# Designing a nanobody against a cadherin-like beta sandwich protein

The target is a cadherin-like beta sandwich domain-containing protein from Hyphomicrobiales: MTDLMVKKPADVLDYDVDFARWLTSPDRLSGATSIITNSTAVVDRTEYTDTNAKVWISGGMLGETATVTVTVTTQEGRTKQFVFNLKIKECH

The starting nanobody, numbered sequentially along its chain: QLQLVESGGGLVQAGGSMRLSCAASRNDDFVQMGWHRQAPGKQRELVAKIVLDKTYYADSVKGRFTISRDNTKNTVYLQMNSLKVEDTAVYYCAAYDLTRGRRYWGQGTQVTVSS

This is the structural model for those sequences.
């Protein structure tokens, strides 16, 4: 899995994370939160379905590499984190 | 639901200092909090944020502005020193509400820097 994504400063974009292969039926996501470190980019919201989390991100300054940490919880009490990097670029 | 109340804005001369405060209606100590500003004719931009115990600043304010929080009062502060005319803007407090999974905004406070 590559842990590097890209974004322009003015973009407001969603990043989707699929937890289905980690989940064991009938367990399902019951919560999702996100934080961003190493960058001025911010989380606008984190949405989730039974199997996926979607994080919406805005901002950031050119040249930053943000670390995005998505933490999900499940109905049965499990917790998992997914971490990816987000490079803030103007041209790509 | 989360409510954010800013205070401390107003008129200040260039070179002066001002402290903004933002009180949250709930104690969400692991909530990401910060300050944004919007000058006339410009997009709202991040000024500073605090995530856990780490702080992050826009390049235009580094060395002049300091974000901090008081864990006992549900309050985040923005200390603004060496103010410039270009710092004139409406300043908005923002916080990420973990229960609702989204960012919330205060009503904004006007900061005007005169020469």
């Amino acid at each position: 899995m590559t842990d590097l994504m890209v974004k322009k400063p003015a973009d407001v974009l969603d990043y989707d994370v699929d937890f289905a292969r980690w989940l064991t039926s009938p367990d399902r996501l019951s919560g999702a939160t996100s934080i961003i470190t190493n960058s001025t980019a911010v989380v606008d919201r984190t949405e989730y379905t039974d199997t996926n989390a979607k994080v919406w991100i805005s901002g950031g300054m050119l040249g930053e590499t943000a670390t995005v940490t998505v933490t999900v919880t499940t109905q049965e009490g499990r917790t998992k984190q997914f971490v990816f990097n987000l490079k803030i670029k103007e041209c790509h | 639901q989360l409510q954010l109340v800013e205070s401390g804005g107003g008129l200040v001369q260039a070179g002066g200092s001002m402290r903004l405060s933002c009180a949250a209606s709930r104690n969400d100590d692991f909530v990401q909090m910060g300050w944004h500003r919007q000058a006339p004719g410009k997009q709202r931009e991040l000024v500073a944020k605090i995530v856990l115990d780490k702080t992050y600043y826009a390049d235009s304010v580094k060395g002049r502005f300091t974000i901090s929080r008081d864990n006992t009062k549900n309050t985040v502060y923005l200390q603004m020193n060496s103010l410039k005319v270009e710092d004139t803007a409406v300043y908005y407090c923002a916080a990420y509400d973990l229960t609702r999974g989204r960012r919330y905004w205060g009503q904004g406070t006007q900061v005007t820097v005169s020469s």

All structures and binding effects here are computed rather than measured, so they may be mistaken.

## Design 1: V51→N

What does V51→N do in CDR2, where the valine only grazes target I35, I36 and T37? Computed binding goes down sharply, and no reliable pose emerges. So slight a contact does not explain the loss; perhaps valine supports the loop's shape.

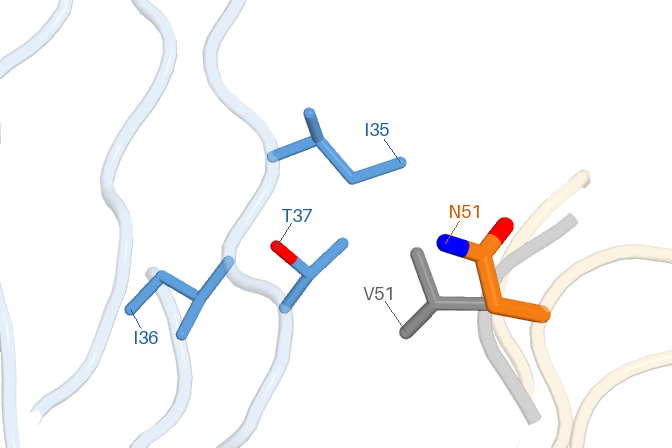
V51→N beside target I35, I36 and T37, with the old side chain gray, the new one orange and the target blue. These views use one predicted model apiece and draw its polar contacts as dashes; the text counts only contacts that most of the models share.

## Design 2: K49→M + R103→H

In CDR2, K49 hydrogen-bonds to the backbone of target I36, S39 and A41 and rests against T40. In CDR3, R103 touches target V42 and forms both a backbone hydrogen bond and a salt bridge with D44. How does K49→M + R103→H fare?

It ranks far lower than the parent, the best design so far, and cannot be placed with confidence. Either mutation could be responsible.

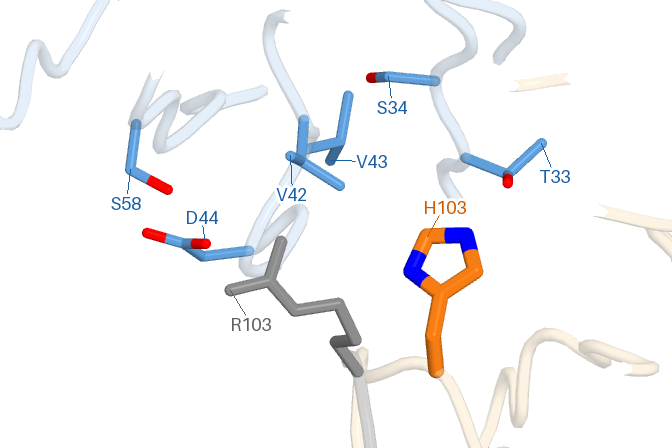
R103→H with target T33, S34 and V42 to D44.

## Design 3: K49→I + V51→F

What if K49→I + V51→F replaces the backbone-bonding lysine and enlarges the side chain near target I35 to T37? The modelled interface deteriorates greatly, leaving the pose uncertain. Isoleucine cannot make lysine's side-chain hydrogen bonds, and phenylalanine may crowd the site, but their effects cannot be separated.

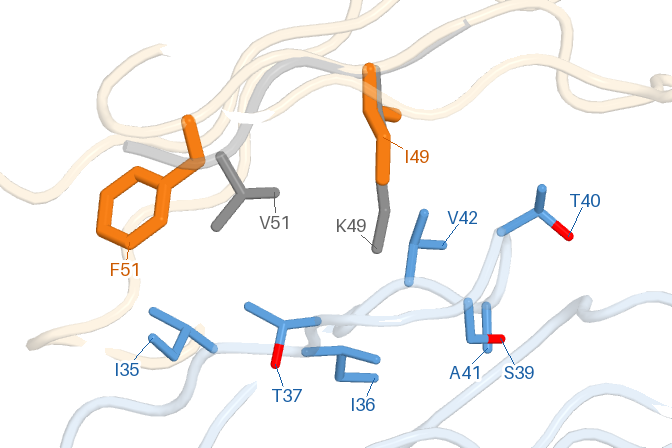
K49→I + V51→F laid onto the parent's pose, near target I35 to T37 and S39 to V42.

## Design 4: Y56→I + R100→E

Y56 in CDR2 lies against target T37 and N38 and hydrogen-bonds to the N38 backbone, while R100 in CDR3 has no lasting contact. Where does Y56→I + R100→E rank?

It comes out about level, and the parent stays. I56 touches target T37 through T40, which may offset the lost hydrogen bond. E100 finds no steady partner either.

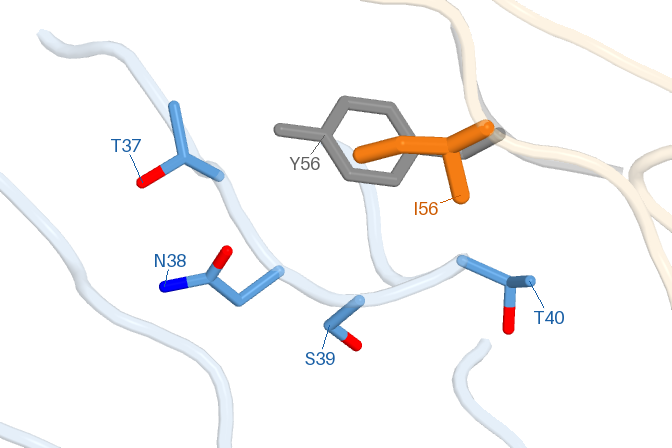
Y56→I with target T37 to T40.

## Design 5: Q32→F + Y56→I

Q32 in CDR1 hydrogen-bonds to the backbone of target S34 and leans on I35. What follows from Q32→F + Y56→I, which also replaces the tyrosine beside target N38?

Computed binding goes down, with no dependable pose. Since I56 is tolerated in design 4, suspicion falls on F32, whose ring cannot supply glutamine's hydrogen bond.

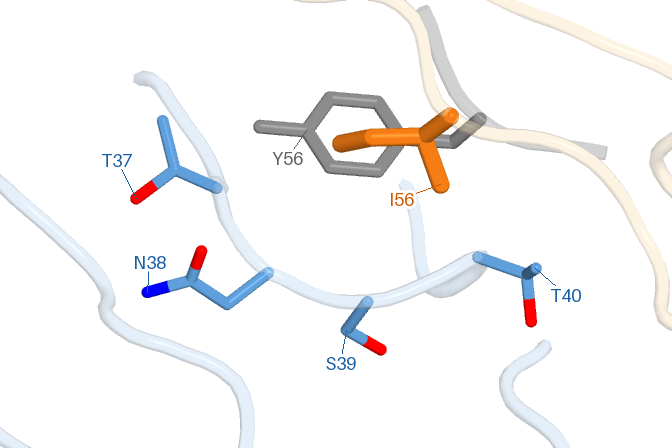
Y56→I near target T37 to T40.

## Design 6: K49→Q

With K49→Q, how does a neutral amide do at the backbone of target I36, S39 and A41? The design ranks far lower and has no convincing pose. Lysine's reach and charged tip, able to serve several backbone carbonyls at once, probably matter more than polarity alone.

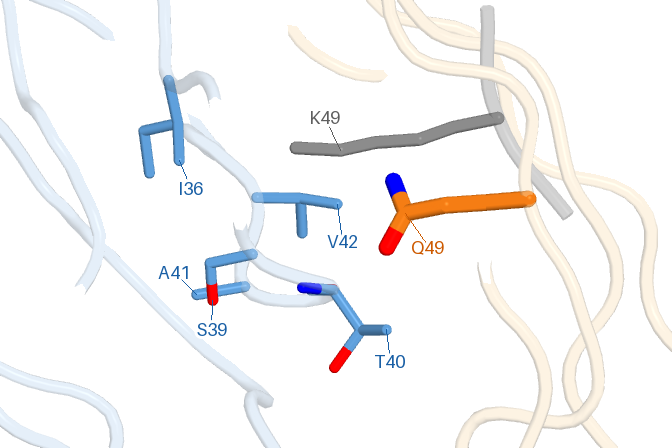
K49→Q with target I36 and S39 to V42.

## Design 7: R103→H

What does R103→H do alone, where arginine meets target V42 and D44? The modelled interface deteriorates, and the binder's placement becomes unclear. The rigid, mostly neutral ring may give up the salt bridge without fitting well in exchange.

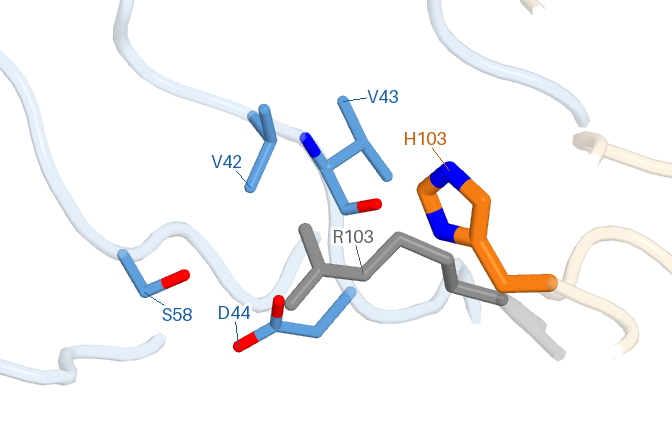
R103→H with target V42 to D44 and S58.

## Design 8: R103→K

And R103→K, which keeps a positive charge next to target D44? Computed binding goes down steeply, without a trustworthy pose. Charge alone appears insufficient here, so side-chain shape may count for more.

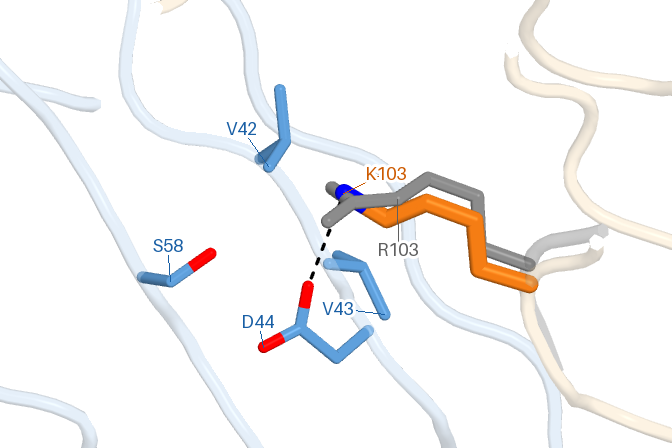
R103→K with target V42 to D44 and S58.

## Design 9: R103→T

What happens when R103→T swaps the salt-bridge partner of target D44 for a short, branched residue? The ranking hardly moves, and the parent is retained. T103 keeps the backbone pairing with target D44, rests against it, and adds hydrogen bonds to the V43 and D44 backbone. These plausibly compensate for the salt bridge.

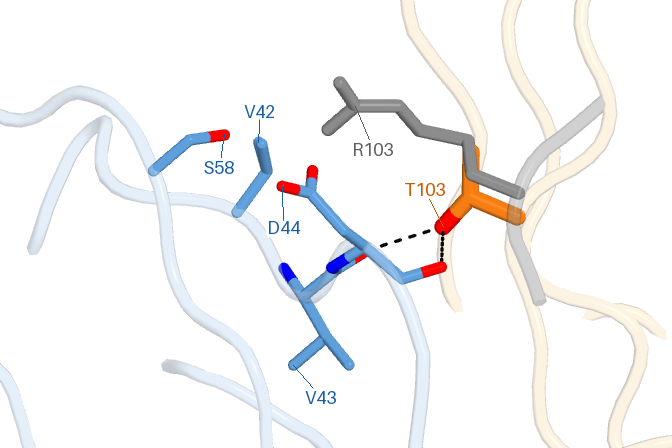
R103→T with target V42 to D44 and S58.

## Design 10: R103→L

How does R103→L do, putting a hydrophobic side chain where arginine contacts target V42 and D44? It ranks higher and becomes the parent. L103 preserves the backbone hydrogen bond and lies against target D44. A branched, uncharged side chain may fit this strand well while having less flexibility to lose than arginine.

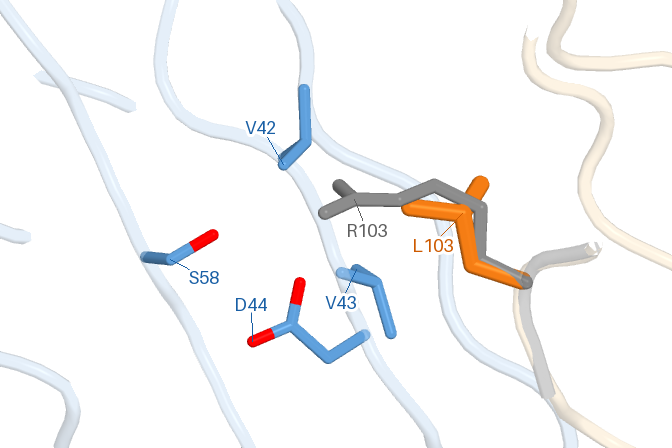
R103→L with target V42 to D44 and S58.

## Design 11: L98→S

L98 in CDR3 sits against target T33, so what comes of L98→S? The modelled interface improves, and S98 is carried forward with L103. Serine hydrogen-bonds to target T33, suggesting that this threonine prefers a small polar partner.

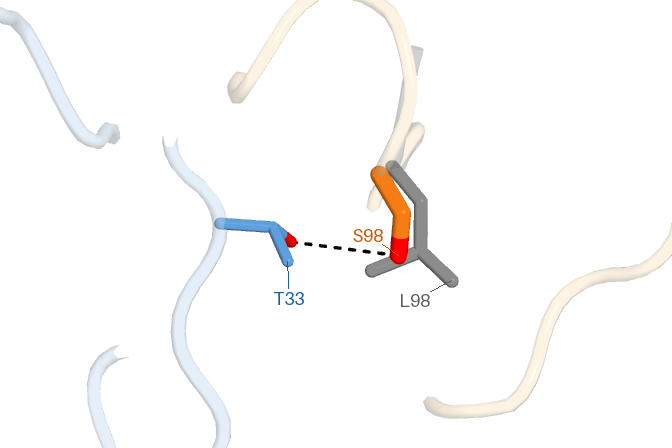
L98→S beside target T33.

## Design 12: G101→L

G101 in CDR3 pairs backbone to backbone with target T46. What does adding a side chain through G101→L do?

Computed binding goes down. L101 keeps the pairing and touches target T46 and Y48, but binder Q32 loses its bond to target S34, and binder V31 and V51 replace Q32 and L52 against target I35. The bulk seems to shift the nanobody.

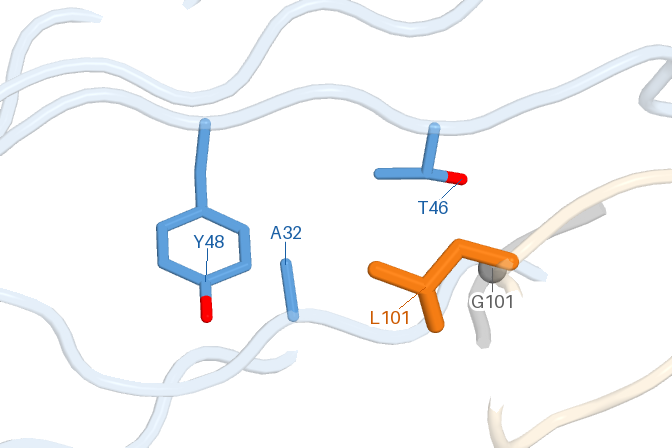
G101→L with target A32, T46 and Y48.

## Design 13: S98→Y + L103→A

What about S98→Y + L103→A, enlarging the partner of target T33 and shrinking that of D44? This design ranks far lower. Y98 touches target T33 without a hydrogen bond, though binder Y96 gains one there. A103 retains both kinds of contact with target D44, while binder L52 leaves target I35. Crowding at 98, thinner packing at 103, or both could be the cause.

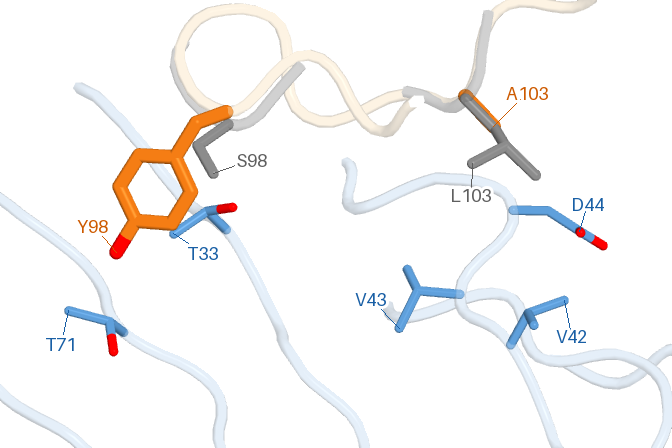
S98→Y + L103→A with target T33, V42 to D44 and T71.

## Design 14: Y56→I

What does Y56→I do by itself, replacing the ring at target T37 and N38? Computed binding is essentially unchanged, and the mutation is not kept. I56 touches target N38 and T40 with no hydrogen bond, and binder K49 loses its T40 contact. The trade looks roughly even.

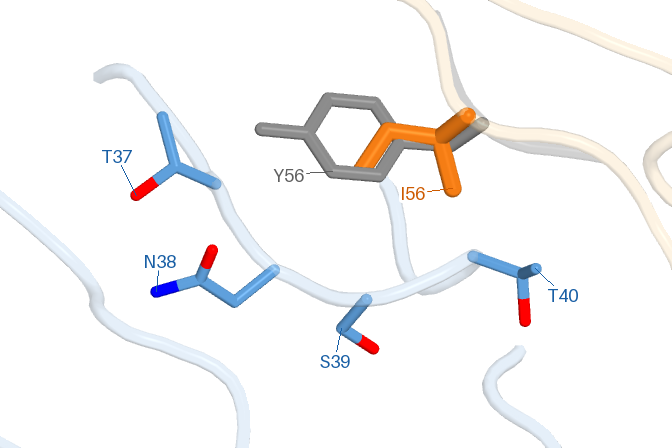
Y56→I alongside target T37 to T40.

## Design 15: Y56→N + G101→S

How does Y56→N + G101→S fare, changing the partners of target T37, N38 and T46? The ranking holds about steady, so the parent stays. N56 touches target S39. S101 keeps the pairing with target T46, rests on it and bonds to the A32 backbone. Binder K49 and S98 lose their links to target T40 and T33 respectively, so gains and losses may cancel.

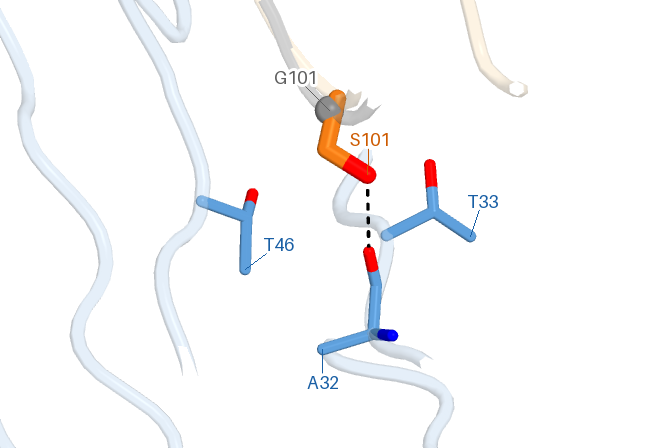
G101→S with target A32, T33 and T46.

## Design 16: K49→L

What does K49→L bring to the spot where lysine bonds to target I36, S39 and A41? The modelled interface deteriorates severely, and no clear pose remains. As with every other replacement of K49, the likely cost is the charged group that grips this backbone.

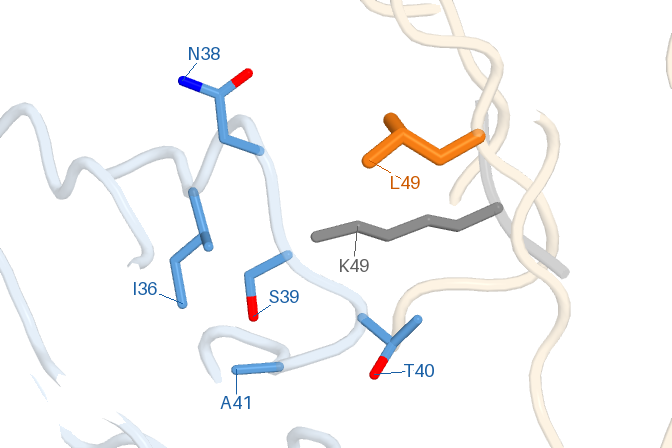
K49→L with target I36 and N38 to A41.

## Design 17: Y57→K

Y57 in CDR2 just brushes target T40, so how does Y57→K compare? It ranks about the same and is not adopted. Lysine also only skims T40, suggesting a peripheral position.

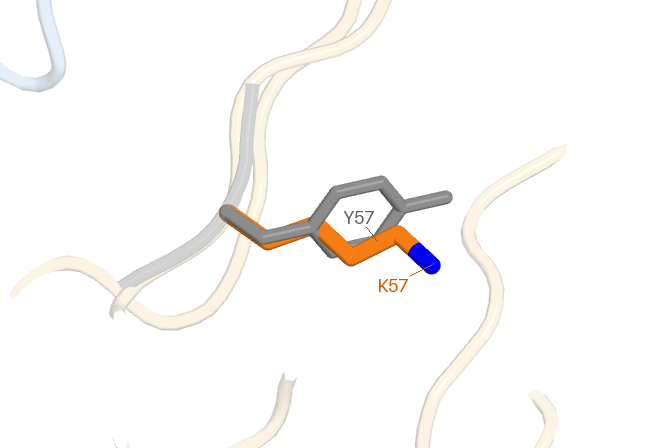
Y57→K, with no target residue near enough to draw.

## Design 18: G101→W

What if G101→W adds a large ring at the backbone pairing with target T46? Computed binding goes far down. W101 keeps the pairing and contacts target G31 to T33, T46 and Y48. However, binder Q32 and Y96 lose hydrogen bonds to target S34, and binder V31 and V51 take over from Q32 at target I35. As with leucine, local packing apparently comes at the expense of the wider fit.

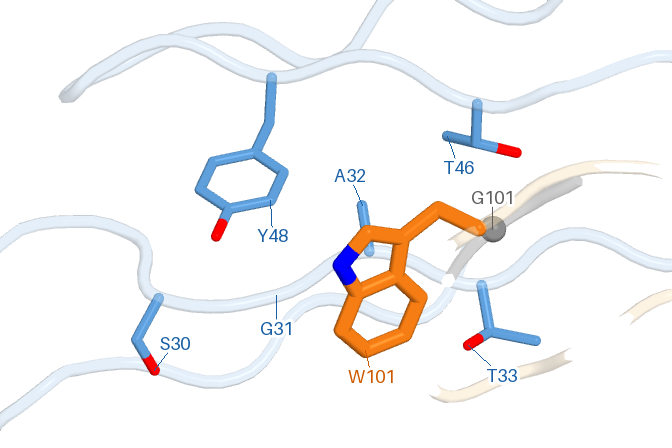
G101→W with target S30 to T33, T46 and Y48.

## Design 19: Y56→I + S98→D

Where does Y56→I + S98→D land, altering the hydrogen-bond partners of target N38 and T33? It ranks higher, and both mutations are kept. I56 lies along target N38 to T40, D98 hydrogen-bonds to target T33, and binder K49 no longer touches T40. Y56→I alone is neutral on this parent, which points to aspartate, perhaps as a stronger hydrogen-bond acceptor, although the two may cooperate.

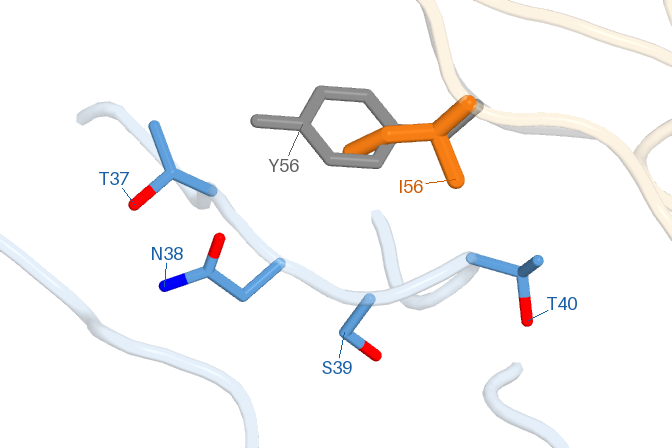
Y56→I next to target T37 to T40.

## What this target wants

The best design overall is design 19, carrying Y56→I + L98→D + R103→L relative to the start: QLQLVESGGGLVQAGGSMRLSCAASRNDDFVQMGWHRQAPGKQRELVAKIVLDKTIYADSVKGRFTISRDNTKNTVYLQMNSLKVEDTAVYYCAAYDDTRGRLYWGQGTQVTVSS

It ranks far higher than the starting nanobody, and its interface is predicted with moderate confidence.

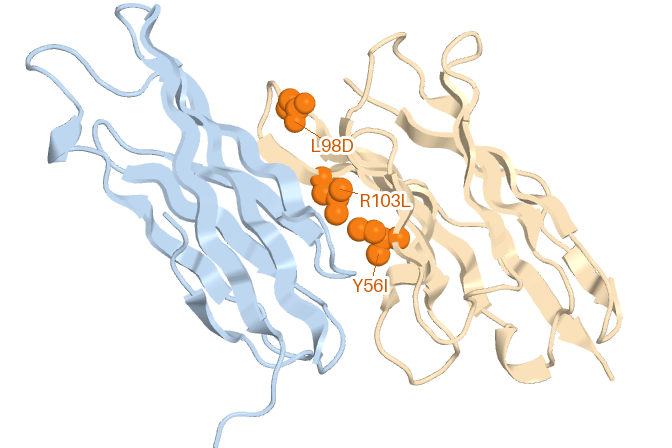
The final complex, with the target pale blue, the binder pale orange and the changed side chains as orange spheres.

The predictions favor a binder that hydrogen-bonds to the target's backbone from S34 to T46. Lysine at binder position 49 appears central, holding target I36, S39 and A41. Binder Q32 bonds to target S34 and I36, while the backbones of binder G101 and L103 pair with target T46 and D44. Binder L46, L52, D59, Y96 and R102 add contacts whose importance is untested.

Among the adjustable binder positions, the predictions favor a small hydrogen-bonding residue at 98, especially aspartate alongside I56, and leucine at 103, with threonine tolerated. Positions 56, 57 and 100 seem permissive. They disfavor replacing K49, asparagine at 51, histidine or lysine at 103, bulk at 101 and probably phenylalanine at 32. Extra contacts appear to be a poor bargain when they displace the hydrogen bonds to the target's backbone.